Reshaping a minibinder against a YhcH/YjgK/YiaL family protein

The binder covers a surface of beta strands and adjoining loops on a YhcH/YjgK/YiaL family protein from Ligilactobacillus. Hydrophobic side chains there, including methionine, phenylalanine and isoleucine, lie among lysines, glutamines and acidic residues. The binder, 71 residues long, meets this surface with its second and third helices.

Target sequence: MIIANIKDLDRYSSLSNNMDKACQFLQNLNLDSVKVGSFDIDDNNVNGSCIEYVADGVPGKMFENHENYIDIHLTVAGIEQMAISSYDSVQVIQDYDEEKDIAFFQGEVEQLVKLYPGNCLVTFPEDLHQPKVRYDDNLVRKVVLKVKI

Starting binder sequence: GLSPSALKEAEEYRATLPDEEKEIFKLQLSHFQDELPMKGLGNGNDEEDLALMREFLEDMDEMFAKYRKNQ

A model of the two together, with the target as the first chain:
Amino acid sequence: MIIANIKDLDRYSSLSNNMDKACQFLQNLNLDSVKVGSFDIDDNNVNGSCIEYVADGVPGKMFENHENYIDIHLTVAGIEQMAISSYDSVQVIQDYDEEKDIAFFQGEVEQLVKLYPGNCLVTFPEDLHQPKVRYDDNLVRKVVLKVKI
Amino acid sequence: GLSPSALKEAEEYRATLPDEEKEIFKLQLSHFQDELPMKGLGNGNDEEDLALMREFLEDMDEMFAKYRKNQ
């Protein structure tokens, strides 16, 4: 996984052409005015959304991963935590669905990452992650990009 | 968002679960609701939203059956 400030995320743009497209999109995004809704950046290669919620999750109850996509989580407003684990520390609760590109797991929290506005968390397939873990009761606004591997 | 009728079915389903499974269901529903707008779905049309919800709840029945077997 990568933890970075949005200002420094471009350091990782050379990982792939799709990662470069994602970084360019985020650099040009006006964080003060981004609205809830979907983004079509490059069809199924790079897409995502802006979402809002109150983060109220209990850590360790449901991790997810993707096999064909990298996630970029950018906190825009509020604060959430993301729980991180690995295959060795969890059990499968829902087997990999090839159509949805997702599996779900439950188990030990190996890392708990607090994400402030402007913080990015990049998750690769091996980074089992649970978003929406509670920090406080404030509204969280977040941009999530899916970057095809 | 999902229509009030679809959300009511989700709440009725949640109420039938053991307390441990309620948290898992909450997280699954939250993920489901996040994915719908990315596909242009979940726009408040009652018939469409109910069909989507019922398919999701069938998936939850299968997941929880396996979860209980492994506990």

Nothing here is measured: the structures and the effects on binding are all computed predictions. Each variant is compared with the working design, meaning the best sequence so far. Substitutions are always in the binder, and target residues are labelled as such.

1. Consider Leu27Tyr/Tyr67Leu. Leu27, on helix 2, rests against target Lys61 and Met62, while Tyr67, on helix 3, touches target Ile93 and hydrogen-bonds to target Gln106. The pair tends to worsen predicted binding and is dropped. Tyr27 trades target Lys61 for Gly57 and bonds to the backbone of target Val58, while Leu67 cannot keep the bond to target Gln106. Either that loss or the extra bulk at 27 could be responsible.

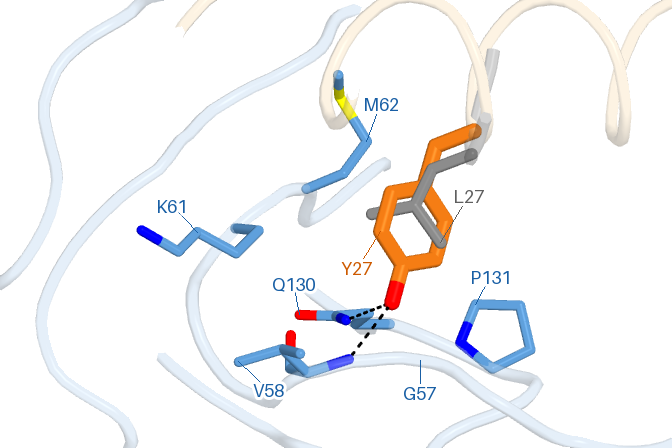
Leu27Tyr, with the old side chain in gray, the new one in orange, and target residues including Gly57, Val58, Lys61 and Met62 in blue. These views use one predicted model apiece and draw its polar contacts as dashes; the text counts only contacts that most of the models share.

2. Leu27Trp changes only the leucine lying against target Lys61 and Met62. Under this substitution, predicted affinity goes down, so the starting sequence remains the working design. Tryptophan reaches target Gly57, Met62 and Lys132, but binder Glu23 and Lys26 lose their hydrogen bonds to the target backbone. A large ring here probably disturbs the fit of its neighbours along the helix.

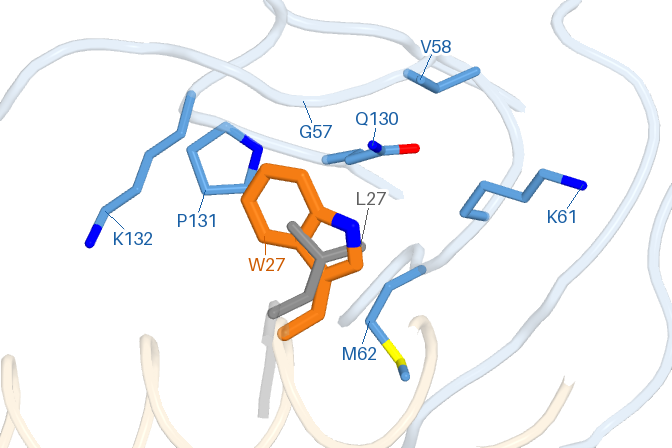
Leu27Trp beside target Gly57, Val58, Lys61, Met62 and Lys132.

3. Gln28Arg/Asp61Gln alters both contacting helices. Gln28 lies against target Met62 and Phe104 and hydrogen-bonds to target Gln94, whereas binder Asp61 has no lasting contact. In the model, this variant looks like a better binder than the working design, and both substitutions are carried forward. Arg28 keeps the same partners, Gln61 stays out of contact, and binder Asp59 gains a bond to target Gln94. Arginine's longer reach or the binder's reduced negative charge may help, but the two substitutions cannot be credited separately.

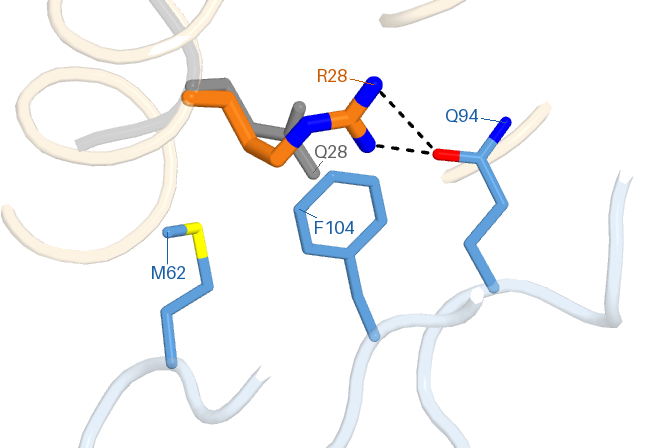
Gln28Arg with target Met62, Gln94 and Phe104.

4. Consider Glu23Gln, on helix 2, where the glutamate hydrogen-bonds to the backbone of target Val58 and leans on target Val58 and Lys61. The substitution tends to worsen modelled binding and is not kept. Gln23 only grazes target Val58, and binder Lys26 loses its bond to the backbone of target Asp56. A carboxylate is a stronger hydrogen-bond acceptor than an amide, which may be what secures this end of the helix.

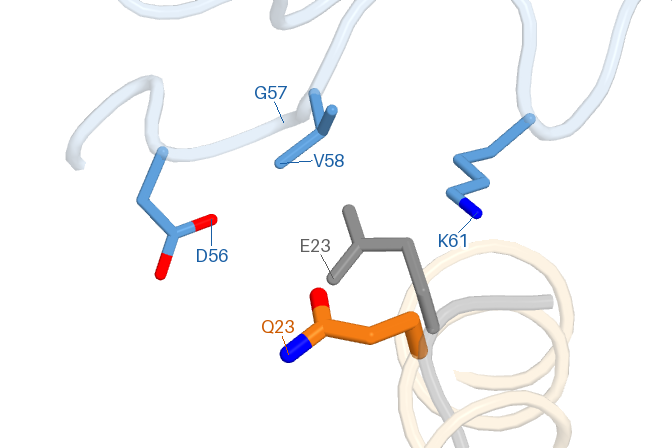
Glu23Gln near target Asp56, Gly57, Val58 and Lys61.

5. Arg28Met replaces the arginine that covers target Met62 and Phe104 and bonds to target Gln94. Under this substitution, computed affinity falls, so arginine stays. Methionine preserves the hydrophobic contacts, but target Gln94 loses its bonds to both position 28 and binder Asp59. The site appears to favor a polar tip in addition to a carbon chain.

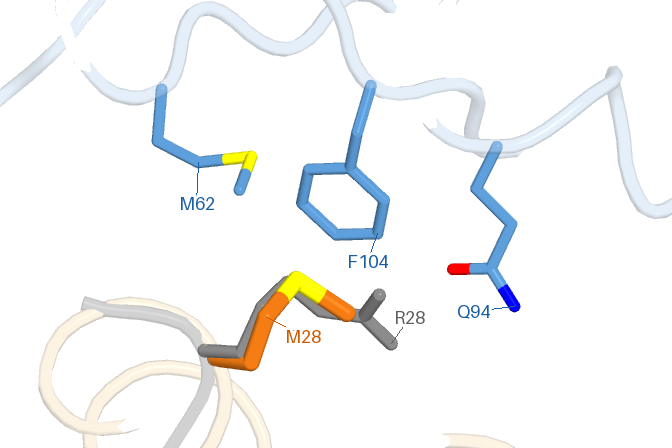
Arg28Met with target Met62, Gln94 and Phe104.

6. Pro37Val changes a helix 2 proline that has no persistent contact with the target. The variant is predicted to bind better than the working design and takes its place. Val37 settles against target Gly37 and Ile51, binder Asp34 also reaches that isoleucine, and binder Glu35 forms a salt bridge with target Lys100, although binder Asp59 lets go of target Gln94. The new hydrophobic contact is a likely reason. Removing proline, which cannot donate a backbone hydrogen bond, may also relax the helix.

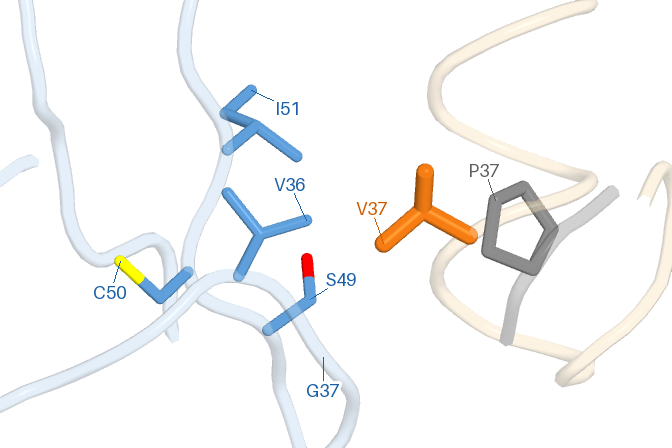
Pro37Val beside target Val36, Gly37, Ser49, Cys50 and Ile51.

7. Consider Ser30Trp/His31Gly, in the middle of helix 2. Ser30 hydrogen-bonds to target Lys132, and His31 sits against target Ile102 and Phe104. Together the substitutions greatly worsen predicted binding and are discarded. Trp30 touches target Asp56 and Lys132 without the hydrogen bond, and Gly31 has no side chain to offer. Both losses could matter, as could glycine's tendency to loosen a helix.

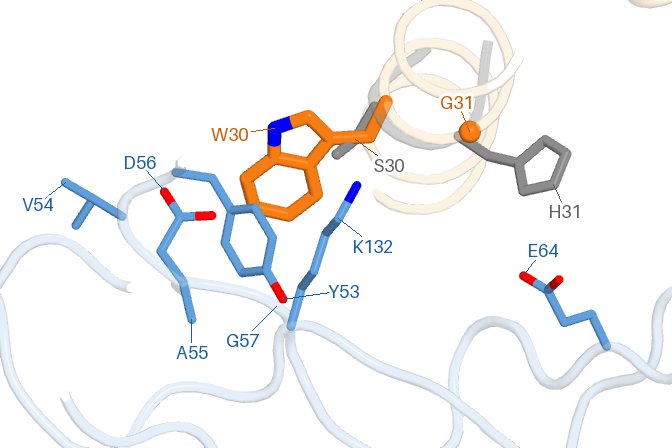
Ser30Trp/His31Gly, with target residues including Asp56, Gly57, Glu64 and Lys132.

8. Arg28Leu/His31Tyr changes two residues that share target Phe104, with Arg28 also meeting target Met62 and Gln94, and His31 target Ile102. Under this pair, expected affinity drops sharply, and neither is kept. Leu28 lacks the bond to target Gln94, Tyr31 leaves target Ile102, and binder Glu23, Asp34 and Met38 lose contacts too. Such scattered losses suggest that the whole helix sits differently, though either substitution might cause that.

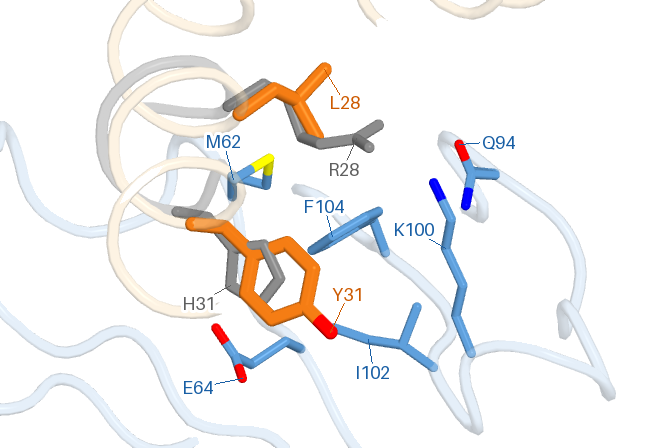
Arg28Leu/His31Tyr among target Met62, Gln94, Ile102 and Phe104.

9. Asp34Gln replaces a helix 2 aspartate that touches target Ile51 and forms a salt bridge with target Lys132. In the prediction, this variant looks like a far worse binder than the working design, so aspartate stays. Gln34 still touches the isoleucine, but a neutral amide cannot form the salt bridge. With no other contact lost, the charge pair is the probable explanation.

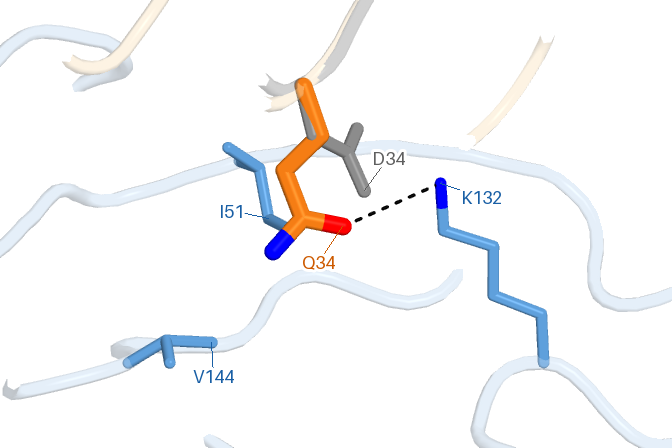
Asp34Gln with target Ile51, Lys132 and Val144.

10. Consider Ile24Leu, at a helix 2 position that only brushes target Lys61, Met62 and Gln106. It tends to leave predicted binding alone and is not adopted. Leu24 makes firmer contact with target Met62 and Ile93, and binder Tyr67 also settles on that isoleucine. The added contacts do not explain the flat result, a reminder that touching more of the target need not help.

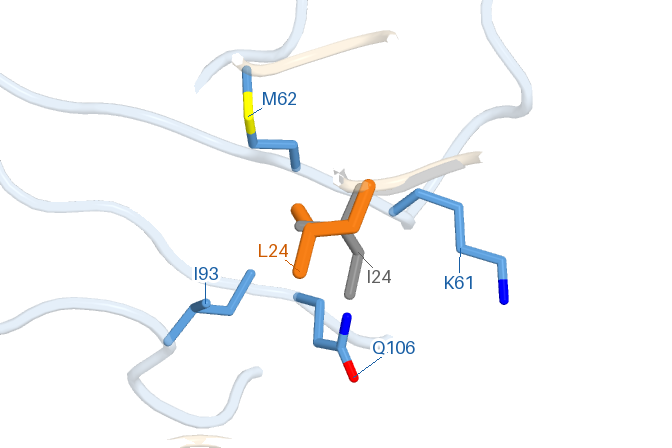
Ile24Leu near target Lys61, Met62, Ile93 and Gln106.

11. Met38Ala shortens a helix 2 side chain that lies over target Gly48 and Ser49, on a strand. Under this substitution, modelled affinity holds steady, and the working design keeps methionine. Ala38 makes only glancing contact with target Ser38 and Ser49. Methionine presumably gains little from covering such small residues, which offer scant hydrophobic surface.

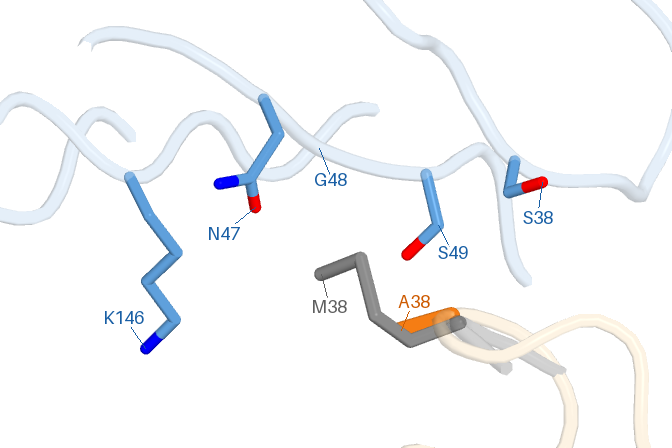
Met38Ala beside target Ser38, Asn47, Gly48, Ser49 and Lys146.

12. Met63Phe changes a helix 3 residue resting on target Ile93 and Gln94. As modelled, the variant looks like a better binder, and it becomes the working design. Phe63 has the same partners, while binder Tyr67 gains contact with target Ile93 and binder Val37 with target Val36. A rigid, flat ring may cover this patch more effectively than flexible methionine.

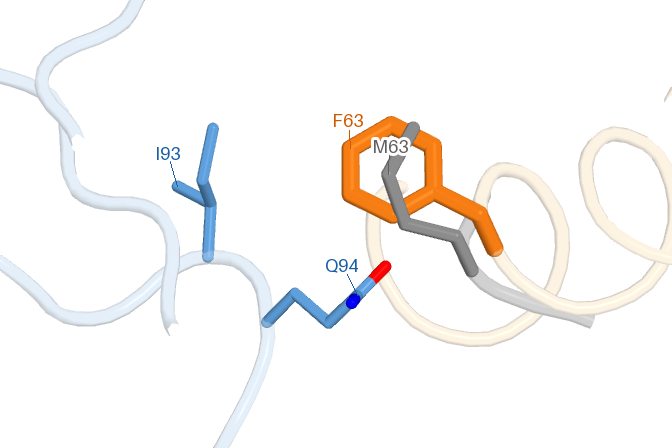
Met63Phe against target Ile93 and Gln94.

13. Consider Ser30Thr/Glu35Lys, on helix 2. Ser30 hydrogen-bonds to target Lys132, and Glu35 by now only skims target Lys100. The pair tends to weaken computed binding and is set aside. Thr30 touches target Lys132 but, despite its hydroxyl, makes no hydrogen bond, and Lys35 brings a positive charge near target Lys100. The missing bond, charge repulsion or both could account for the decline.

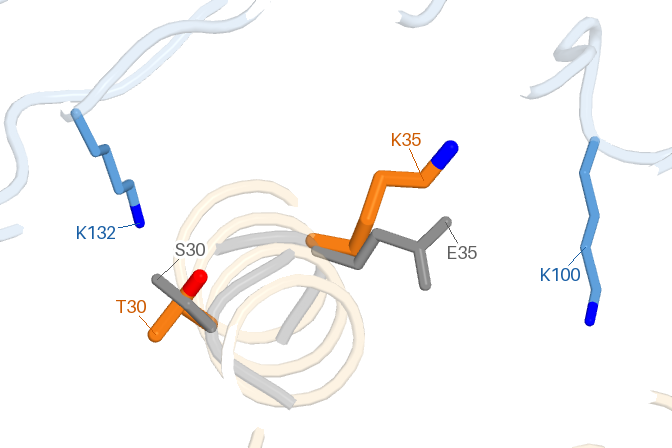
Ser30Thr/Glu35Lys with target Lys100 and Lys132.

14. Glu23Val/Phe63Asp replaces the glutamate held against target Val58 and Lys61 and the ring covering target Ile93 and Gln94. Under these substitutions, predicted affinity falls steeply, and both are rejected. Val23 retains only target Lys61, and Asp63 only target Gln94. Binder Lys26 again loses its bond to the backbone of target Asp56. The interface seems to suffer at two separate sites, in unknown proportions.

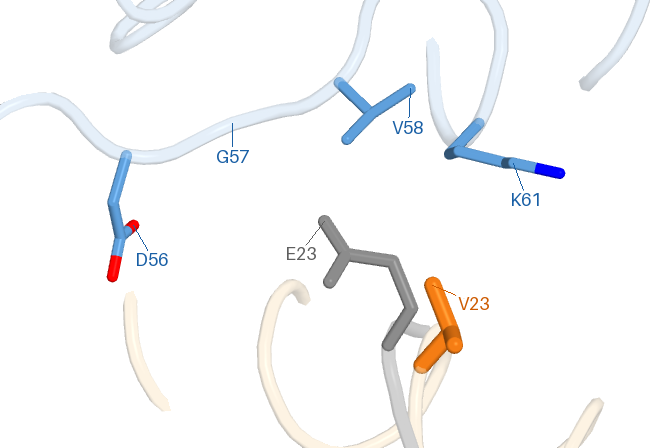
Glu23Val near target Asp56, Gly57, Val58 and Lys61.

15. Phe63Arg changes just the ring that lies on target Ile93 and Gln94. This variant looks, by prediction, like a much worse binder than the working design, so phenylalanine stays. Arg63 touches and hydrogen-bonds to target Gln94 but abandons target Ile93. Side chains of either charge thus lose the isoleucine, suggesting that hydrophobic cover matters more here than an added hydrogen bond.

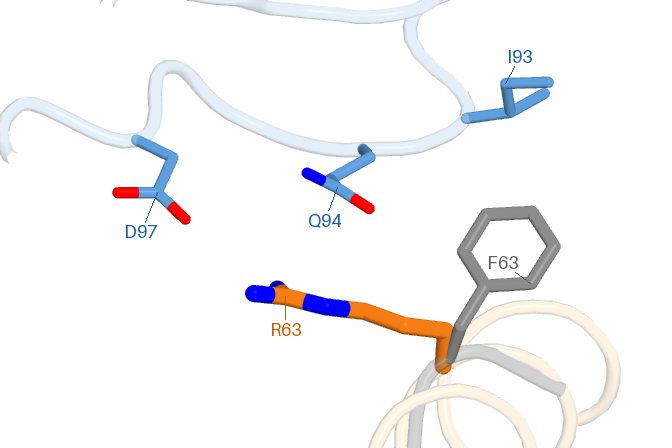
Phe63Arg with target Ile93, Gln94 and Asp97.

16. Consider Asp34Ala, which trims the aspartate that pairs with target Lys132 and touches target Ile51. It greatly worsens expected binding and is not retained. Ala34 has no salt bridge and hardly reaches the isoleucine. Binder Val37 also slips off target Val36 and Ile51, and binder Leu27 off target Lys61. Together with Asp34Gln, this points to the negative charge as the feature that matters.

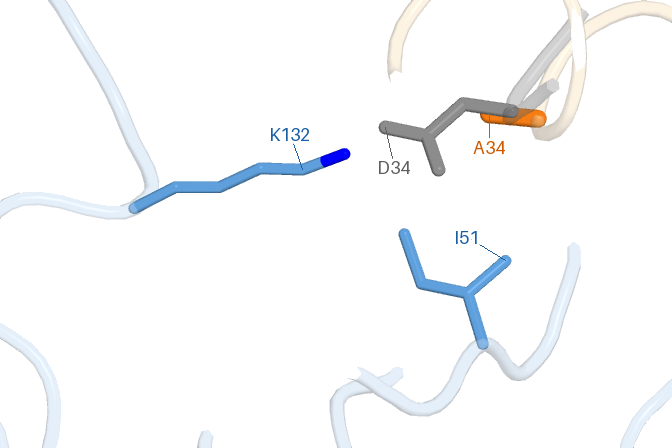
Asp34Ala with target Ile51 and Lys132.

17. Gly1Asn changes the binder's first residue, in a loop with no stable target contact. Under this substitution, predicted affinity stays about level, and glycine remains. Asn1 does not engage the target either, which is probably why it makes little difference.

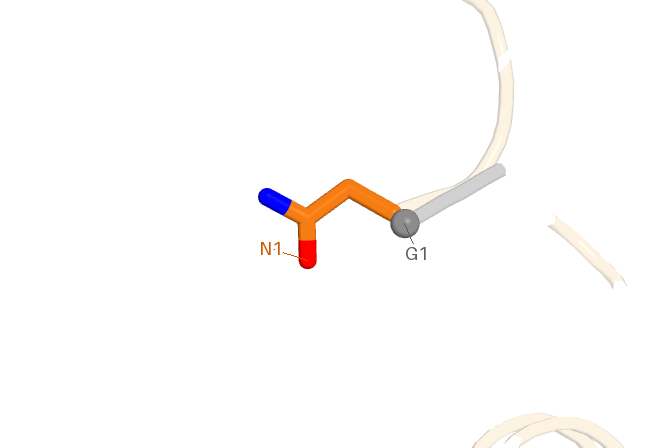
Gly1Asn, with no target residue near enough to be drawn.

The best design overall is variant 12, which carries Gln28Arg/Pro37Val/Asp61Gln/Met63Phe. It is predicted to bind far better than the starting sequence, and its interface is modelled with confidence.

Final binder sequence: GLSPSALKEAEEYRATLPDEEKEIFKLRLSHFQDELVMKGLGNGNDEEDLALMREFLEDMQEFFAKYRKNQ

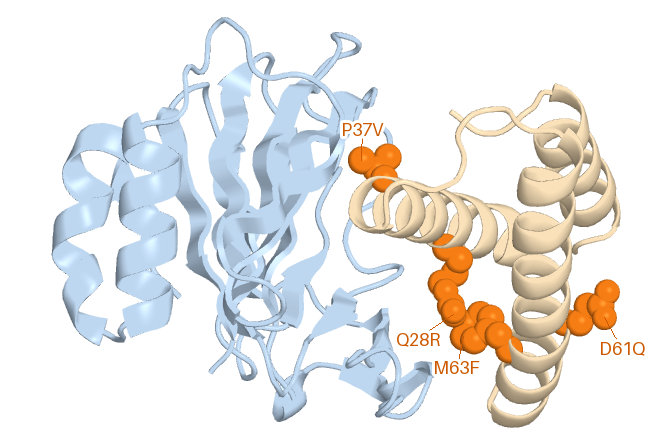
The whole final complex, with the target in pale blue, the binder in pale orange and the side chains that differ from the start as orange spheres.

The predictions favor a helix 2 that combines specific polar contacts with hydrophobic packing. The clearest preference is for aspartate at 34, opposite target Lys132. Glutamate at 23 suits the backbone of target Val58 and seems to support binder Lys26 against target Asp56. Position 28 favors a long side chain with a polar tip, such as arginine, that can cover target Met62 and Phe104 while bonding to target Gln94. Ser30 and His31 also look worth keeping, although the evidence comes only from paired substitutions.

For packing, the predictions favor leucine at 27, valine at 37 beside target Ile51, and phenylalanine at 63 over target Ile93. Positions 1, 24 and 38 tolerate the substitutions tried. The changes to avoid, on this evidence, are large aromatic rings at 27, neutral replacements at 23 or 34, a purely hydrophobic side chain at 28, and a charge at 63.